# Mutating a minibinder against L-rhamnose mutarotase

The target was L-rhamnose mutarotase from Bacteroides thetaiotaomicron.

Target sequence: MKREAFKMYLKPGYEAEYEKRHAAIWPELKALLSKNGVSDYSIYWDKETNILFAFQKTEGEGGSQDLGNTEIVQKWWDYMADIMEVNPDNSPVSIPLPEVFHMD

Starting binder sequence: SSNMTNRELAEELIAMVRSGDPDWKRKRALLRELKRRDPAFAEPVLKLKAAGYAGDRERFEEAAARIREVLRRLDQ

This is the structural model for those sequences.
Amino acid sequence: MKREAFKMYLKPGYEAEYEKRHAAIWPELKALLSKNGVSDYSIYWDKETNILFAFQKTEGEGGSQDLGNTEIVQKWWDYMADIMEVNPDNSPVSIPLPEVFHMD
Amino acid sequence: SSNMTNRELAEELIAMVRSGDPDWKRKRALLRELKRRDPAFAEPVLKLKAAGYAGDRERFEEAAARIREVLRRLDQ
């Protein structure tokens, strides 16, 4: 079980919409994440910077950001692209963050 | 797609999103080409796709209208 963190960038003014979309996360996307060993997944919004800080646990060879080869994730990225900063391939700009401290 | 008119590209994309067409690669290629033709297509196409996934008919028709407004401007 690995702990992973990364940051993403929300477009200004879309924090309520971001929360709304995740509150109604597609059941198929949630199932895919669980099937691929992603759990304990939380996303925090920094109002000052509009940065989203994501934290998750992973059991496998990758996390939520590594599932881009799937149809459901591509649809989710298409859905979210209007409110986030994205790469040319429509994936969210996502910067891994090294863990510098952990306490059980 | 370089052989298609702006209207043909935009109307195909609108139809694909309206029907829930699963071909995301084609939809992305259509968006890419429309942005190349005029960057004014980008935001309303992104809103169109989001409205399609949300099942939000009102937002979908608003975005489609904005796309068609860009088309009318380019036809002049």

All structures and binding effects described here were predicted by computation, not measured.

## Variant 1: A50→V + Y53→Q

Both mutations lay in binder helix 3. The starting design had no reliable placement on the target, so the contacts of A50 and Y53 were unknown. With this pair, the modelled complex seemed more loosely bound, and the start remained the incumbent. The variant could not be placed either, and neither mutation could be blamed alone.

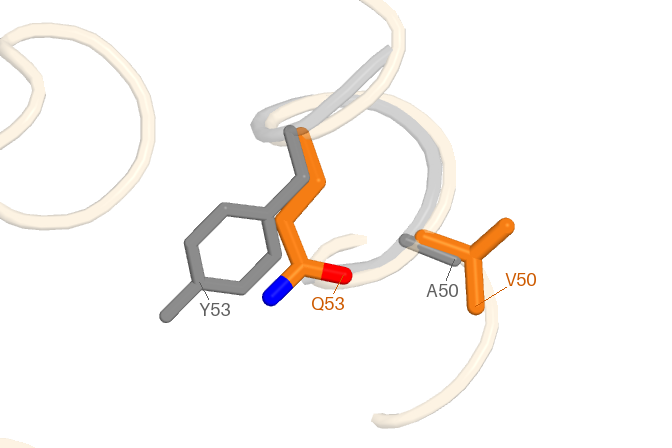
A50→V + Y53→Q, with the old binder overlaid on the new pose, old side chains gray and new ones orange; target residues, blue in other close-ups, are too distant to appear. Only one of the repeated predictions is pictured each time, with dashes for its possible hydrogen bonds; the discussion ignores those that don't recur across predictions.

## Variant 2: W24→S + Y53→L

Two binder aromatics with unknown contacts were replaced, W24 in helix 2 and Y53 in helix 3. Against the target, this variant was predicted to perform worse than the incumbent. Its pose was also uncertain, so the loss of broad packing surfaces was only a possible cause.

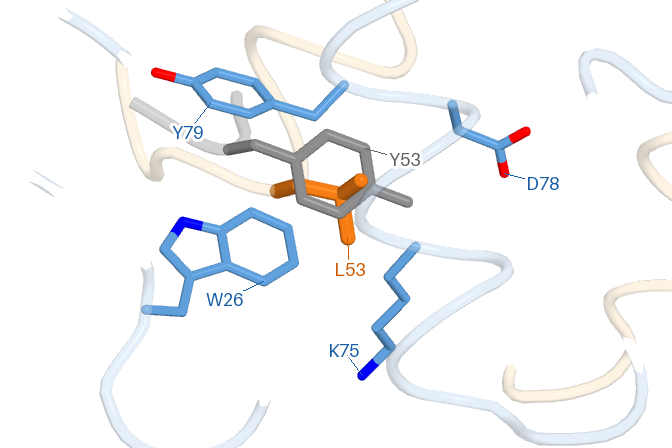
Y53→L, with target residues W26, K75, D78 and Y79.

## Variant 3: P39→A

Binder P39 in helix 3, whose contacts were likewise unknown, became alanine. Applied to the incumbent, P39→A was computed to be roughly binding-neutral and was not kept. Removing proline's backbone constraint produced no dependable pose.

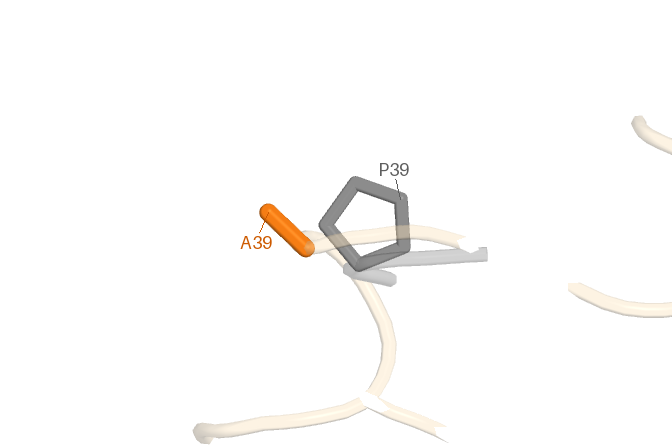
P39→A, with no target residue near enough to draw.

## Variant 4: K47→A

This mutation removed the charge and most of the side chain of binder K47 in helix 3, which had no assignable partner. The result was a looser predicted binder than the incumbent. Without a trustworthy pose, no contact could explain the loss.

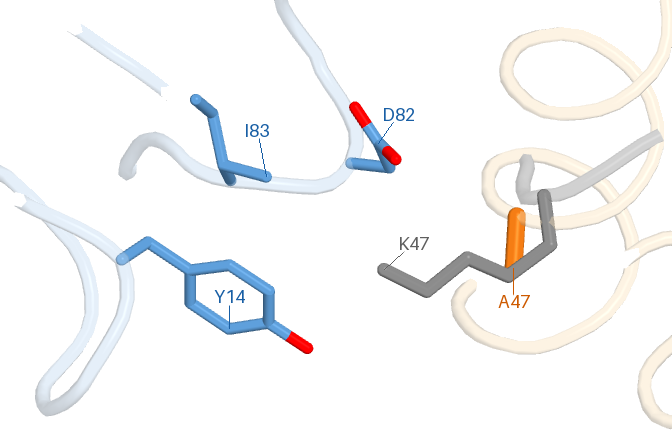
K47→A, with target residues Y14, D82 and I83.

## Variant 5: K47→R

The same binder lysine became arginine, retaining the positive charge. With K47→R, the modelled complex seemed more loosely bound. Its geometry stayed unresolved, but charge alone apparently could not reproduce what lysine supplied.

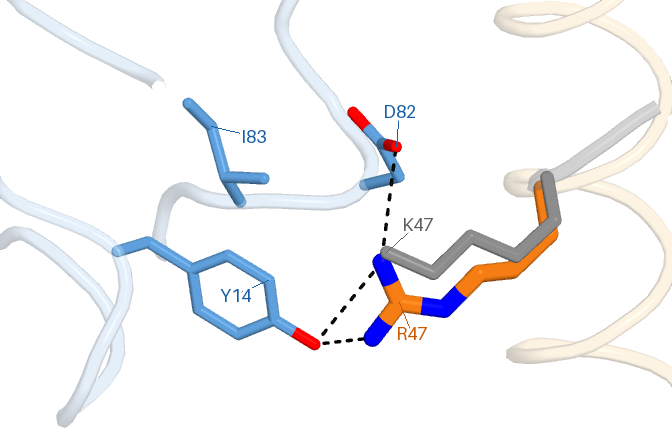
K47→R, with target residues Y14, D82 and I83.

## Variant 6: R32→L

Binder R32 in helix 2, with no established contacts, became a hydrophobic leucine. This variant was predicted to perform far better than the incumbent and replaced it.

The binder now had a well-defined pose, with L32 resting against target loop residue D89. Arginine might seem the natural partner for an aspartate, but a compact nonpolar side chain probably fitted this loop better than a long, flexible, strongly hydrated one.

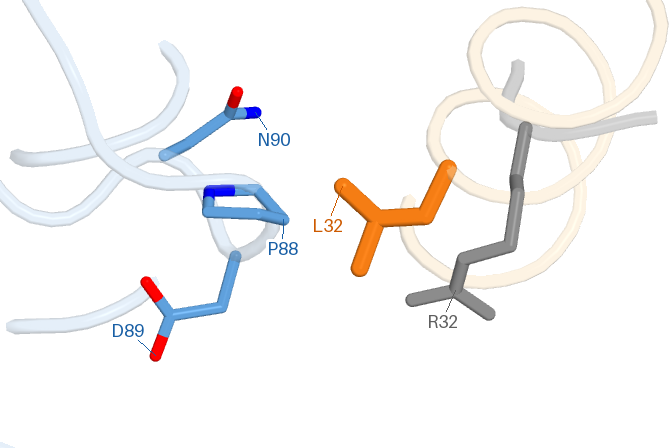
R32→L, with target residues P88, D89 and N90.

## Variant 7: L32→D

Binder L32, which lay against target D89, became aspartate. In the predictions, L32→D strongly disfavored binding, so leucine stayed.

D32 made no lasting target contact. Although some contacts formed elsewhere, binder W24 lost its hydrogen bond to target E71, and binder R28 its packing against target Q74 and D78. Replacing nonpolar surface with a negative charge near target D89 plausibly shifted helix 2.

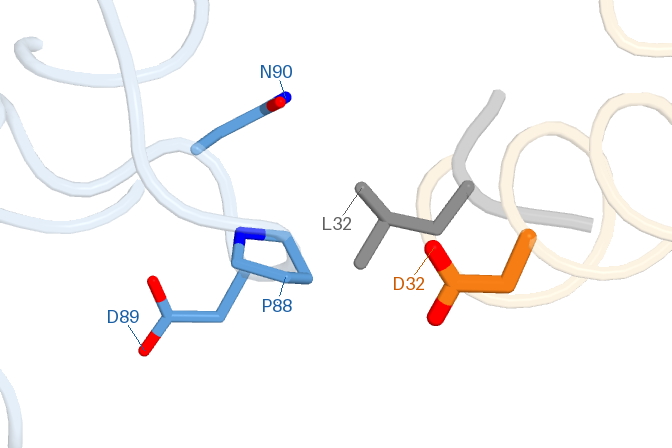
L32→D, with target residues P88, D89 and N90.

## Variant 8: P22→G + L46→Q

Binder P22 sat in a loop without a stable target contact, while L46 in helix 3 packed against target A81 and D82. The pair gave a tighter predicted binder and became the incumbent.

Q46 kept that packing and added a hydrogen bond to the backbone of target A81, while binder A50 moved from target Y79 to D82. The new bond was a plausible cause, but G22, though still without a partner, may have helped by changing the loop.

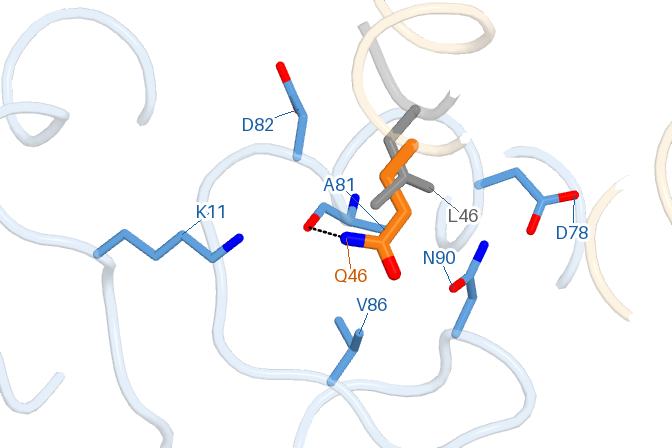
L46→Q, with target residues including D78, A81 and D82.

## Variant 9: R28→S + K35→Y + Y53→W

In binder helix 2, R28 hydrogen-bonded to target Q74 and the D89 backbone and formed a salt bridge with target D78. Binder K35 hydrogen-bonded to target N90 and the P88 backbone, and binder Y53 lay against target W26, K75 and Y79. With all three mutated, the modelled complex seemed far more loosely bound.

The binder could no longer be placed reliably. Dismantling the polar network of helix 2 was a likely cause, though the mutations' effects could not be separated.

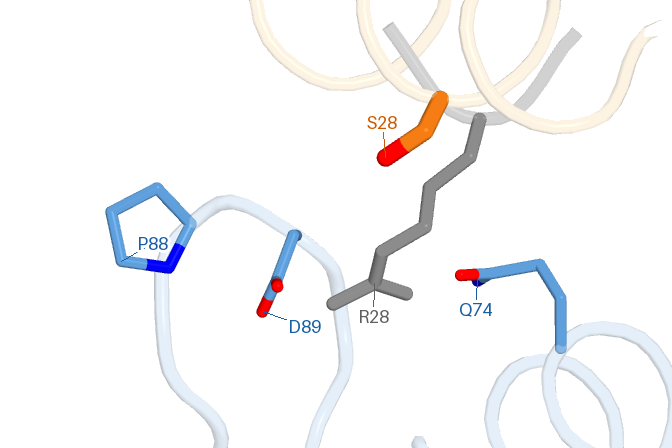
R28→S, with the old binder overlaid on the new pose and target residues Q74, P88 and D89.

## Variant 10: L31→H + A50→K + Y53→I

Binder L31 in helix 2 grazed target N90, binder A50 touched target D82, and binder Y53 met target W26, K75 and Y79. This variant was predicted to perform far worse than the incumbent.

No dependable pose remained. Lysine may have crowded the space that alanine fitted, and isoleucine lacked tyrosine's aromatic face, but no single mutation could be held responsible.

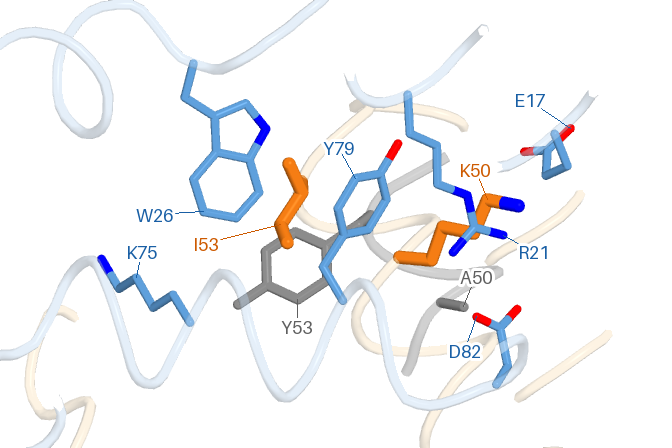
A50→K + Y53→I, with target residues including W26, K75, Y79 and D82.

## Variant 11: Q46→L + K47→V

Binder Q46 packed against target A81 and D82 and hydrogen-bonded to the A81 backbone. Binder K47 formed a salt bridge with target D82 and hydrogen bonds to its backbone and to target Y14. Applied to the incumbent, the pair was computed to strongly disfavor binding.

L46 kept only the packing, and V47 hardly reached target D82. Binder K49 lost its salt bridge to target D78. Binder R59 gained one to target D82 but approached the like-charged target R21. The polar losses probably outweighed that gain in this background.

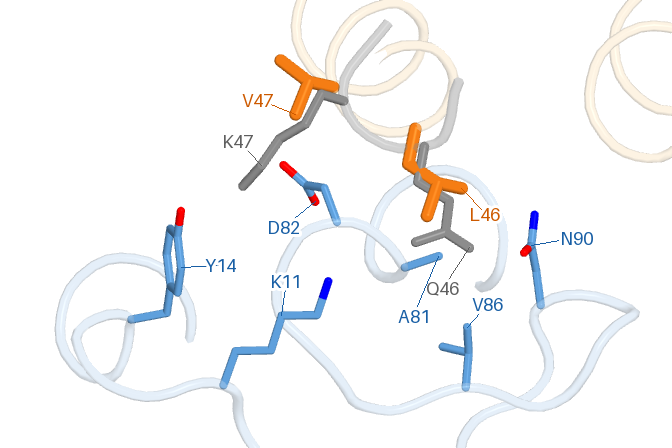
Q46→L + K47→V, with target residues including Y14, A81 and D82.

## Variant 12: L31→I + K47→V + A64→L

Binder L31 brushed target N90, binder K47 engaged target Y14 and D82, and binder A64 in helix 4 had no regular partner. The result was a looser predicted binder than the incumbent.

I31 and L64 made no new contacts, while V47 only skimmed target D82. Binder K25 gained a salt bridge to target E71, but binder W24, R28 and Q46 each lost a hydrogen bond. Removing K47 was a reasonable suspect, although it was not tested alone here.

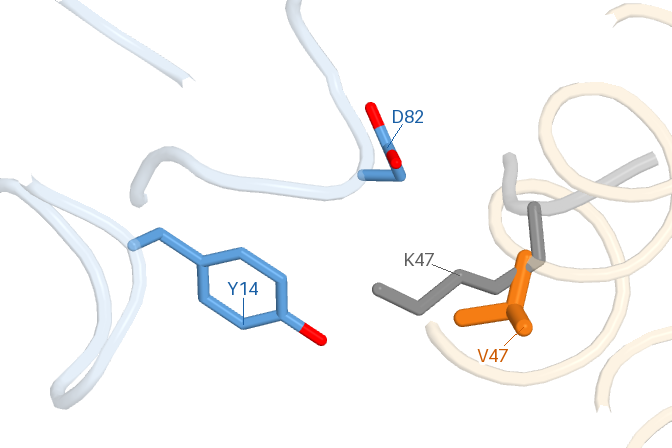
K47→V, with target residues Y14 and D82.

## Variant 13: K49→Q

Binder K49 in helix 3, which formed a salt bridge with target D78, became neutral glutamine. With K49→Q, the modelled complex seemed more tightly bound, and the mutation was carried forward.

Q49 packed against target D78, and binder A50 regained contact with target Y79. Because binder R28 already paired with that aspartate, a second cation may have added little while repelling the arginine and being costly to strip of water.

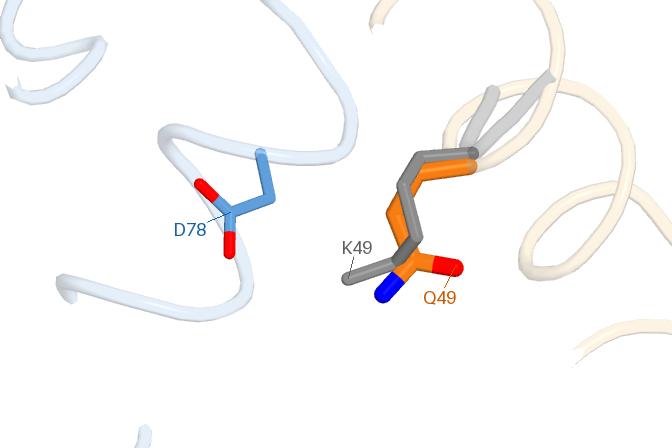
K49→Q, with target residue D78.

## Variant 14: L74→E

Binder L74 in helix 4, which had no persistent target contact, became glutamate. The variant was predicted to perform on par with the incumbent and was not adopted. E74 also found no partner, consistent with a position outside the interface.

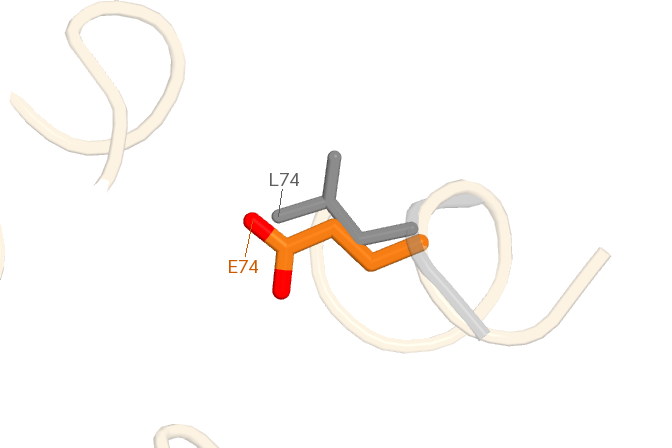
L74→E, with no target residue near enough to draw.

## Variant 15: G52→S

Binder G52 in helix 3 had no stable contact with the target. Applied to the incumbent, G52→S was predicted to disfavor binding.

S52 made no such contact either. Binder R28 gained a hydrogen bond to the target Q74 backbone, but binder R28, A50 and Y53 lost packing against target D78, Y79 and K75, respectively. The added side chain may have acted indirectly by nudging the helices.

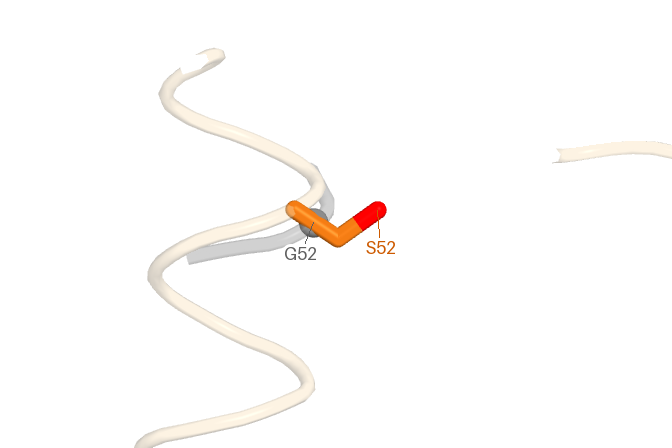
G52→S, with no target residue close enough to appear.

## Variant 16: Q46→R

Binder Q46, which touched target A81 and D82 and bonded to the A81 backbone, became arginine. The result was a far looser predicted binder than the incumbent.

R46 retained the packing but lost the hydrogen bond and brought its charge close to target K11. Contacts along helix 2 also rearranged, with binder W24 losing its bond to target E71. Repulsion from the lysine probably contributed, despite the neighboring aspartate.

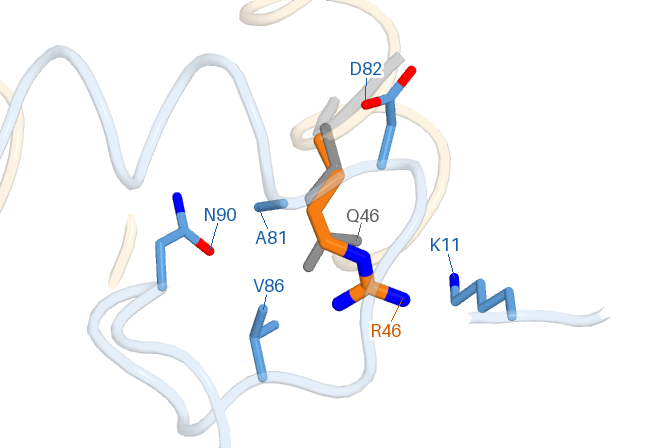
Q46→R, with target residues including K11, A81 and D82.

## Variant 17: Q46→M + Y53→W

Binder Q46 bonded to the target A81 backbone, and binder Y53 rested on target W26, K75 and Y79. With methionine and tryptophan in their places, the modelled complex seemed far more loosely bound.

M46 packed against target A81 and D82 without the hydrogen bond, and W53 missed target K75. Binder A50 lost its packing, and binder R28 its bond to target Q74. The larger ring may have pried the surfaces apart, though methionine could have shared the blame.

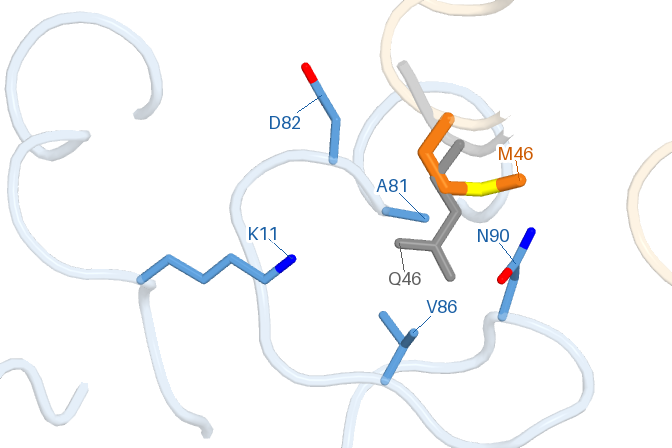
Q46→M, with target residues including K11, A81 and D82.

## Variant 18: Q46→L + K47→V + Q49→N

In binder helix 3, Q46 bonded to the target A81 backbone, K47 engaged target Y14 and D82, and Q49 leaned on target D78. This variant was predicted to perform slightly better than the incumbent and replaced it.

L46 kept its packing, V47 scarcely met target D82, and N49 hydrogen-bonded to the target D78 backbone. Binder L31 also reached target D78, and binder R59 formed a salt bridge with target D82, albeit near target R21. Binder A50 and Y53 each lost some packing.

Variant 11 differed from this sequence only in having lysine at position 49, yet fared far worse. Asparagine therefore suited this background much better, perhaps because its short amide could bond to the target backbone without adding charge.

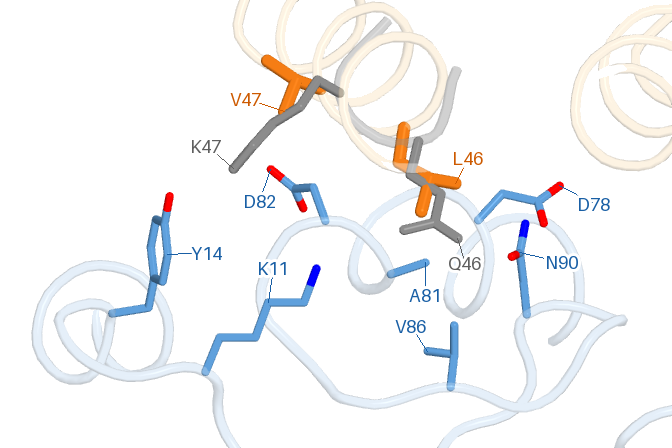
Q46→L + K47→V, with target residues including Y14, D78, A81 and D82.

## The overall best design

Variant 18 was the best design, with far better predicted binding than the start and a confidently modelled interface. It carried P22→G + R32→L + K47→V + K49→N, position 46 having returned to leucine.

Final binder sequence: SSNMTNRELAEELIAMVRSGDGDWKRKRALLLELKRRDPAFAEPVLVLNAAGYAGDRERFEEAAARIREVLRRLDQ

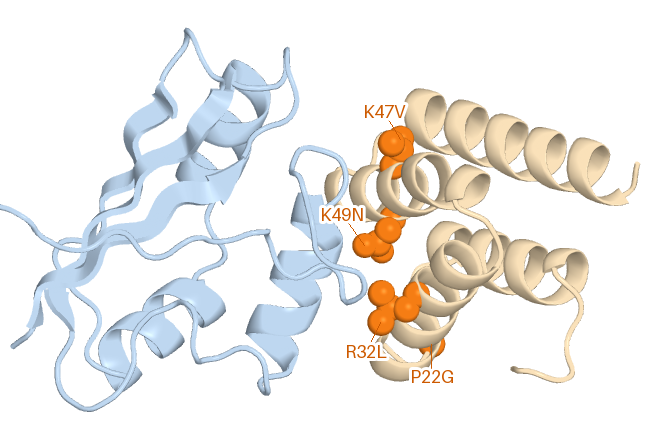
The whole final complex, with the target pale blue, the binder pale orange and side chains that differ from the start as orange spheres.

## What this target wanted from a binder

The predictions favored an interface carried by binder helices 2 and 3. On helix 2, the clearest preference was for leucine at 32, against target D89 and N90, where arginine and aspartate both fared far worse. The best design also kept W24 against target E71, Q74 and K75, R28 linking target Q74, D78 and D89, and K35 bonded to target N90, although none was mutated alone.

On helix 3, the predictions favored a neutral amide at 49, facing target D78. They also supported a small A50 against target Y79 and tyrosine at 53 against target W26 and Y79, on the evidence of combined mutations. Positions 46 and 47 depended on context. Glutamine and lysine supplied polar bonds, whereas leucine with valine came out ahead only alongside N49, with binder R59 pairing with target D82.

The predictions argued against a charged residue at binder position 32, arginine at 46 near target K11, alanine or arginine at 47, and serine in place of G52. Although the site was rich in aspartates, they favored close fit and well-placed hydrogen bonds over simply adding positive charge.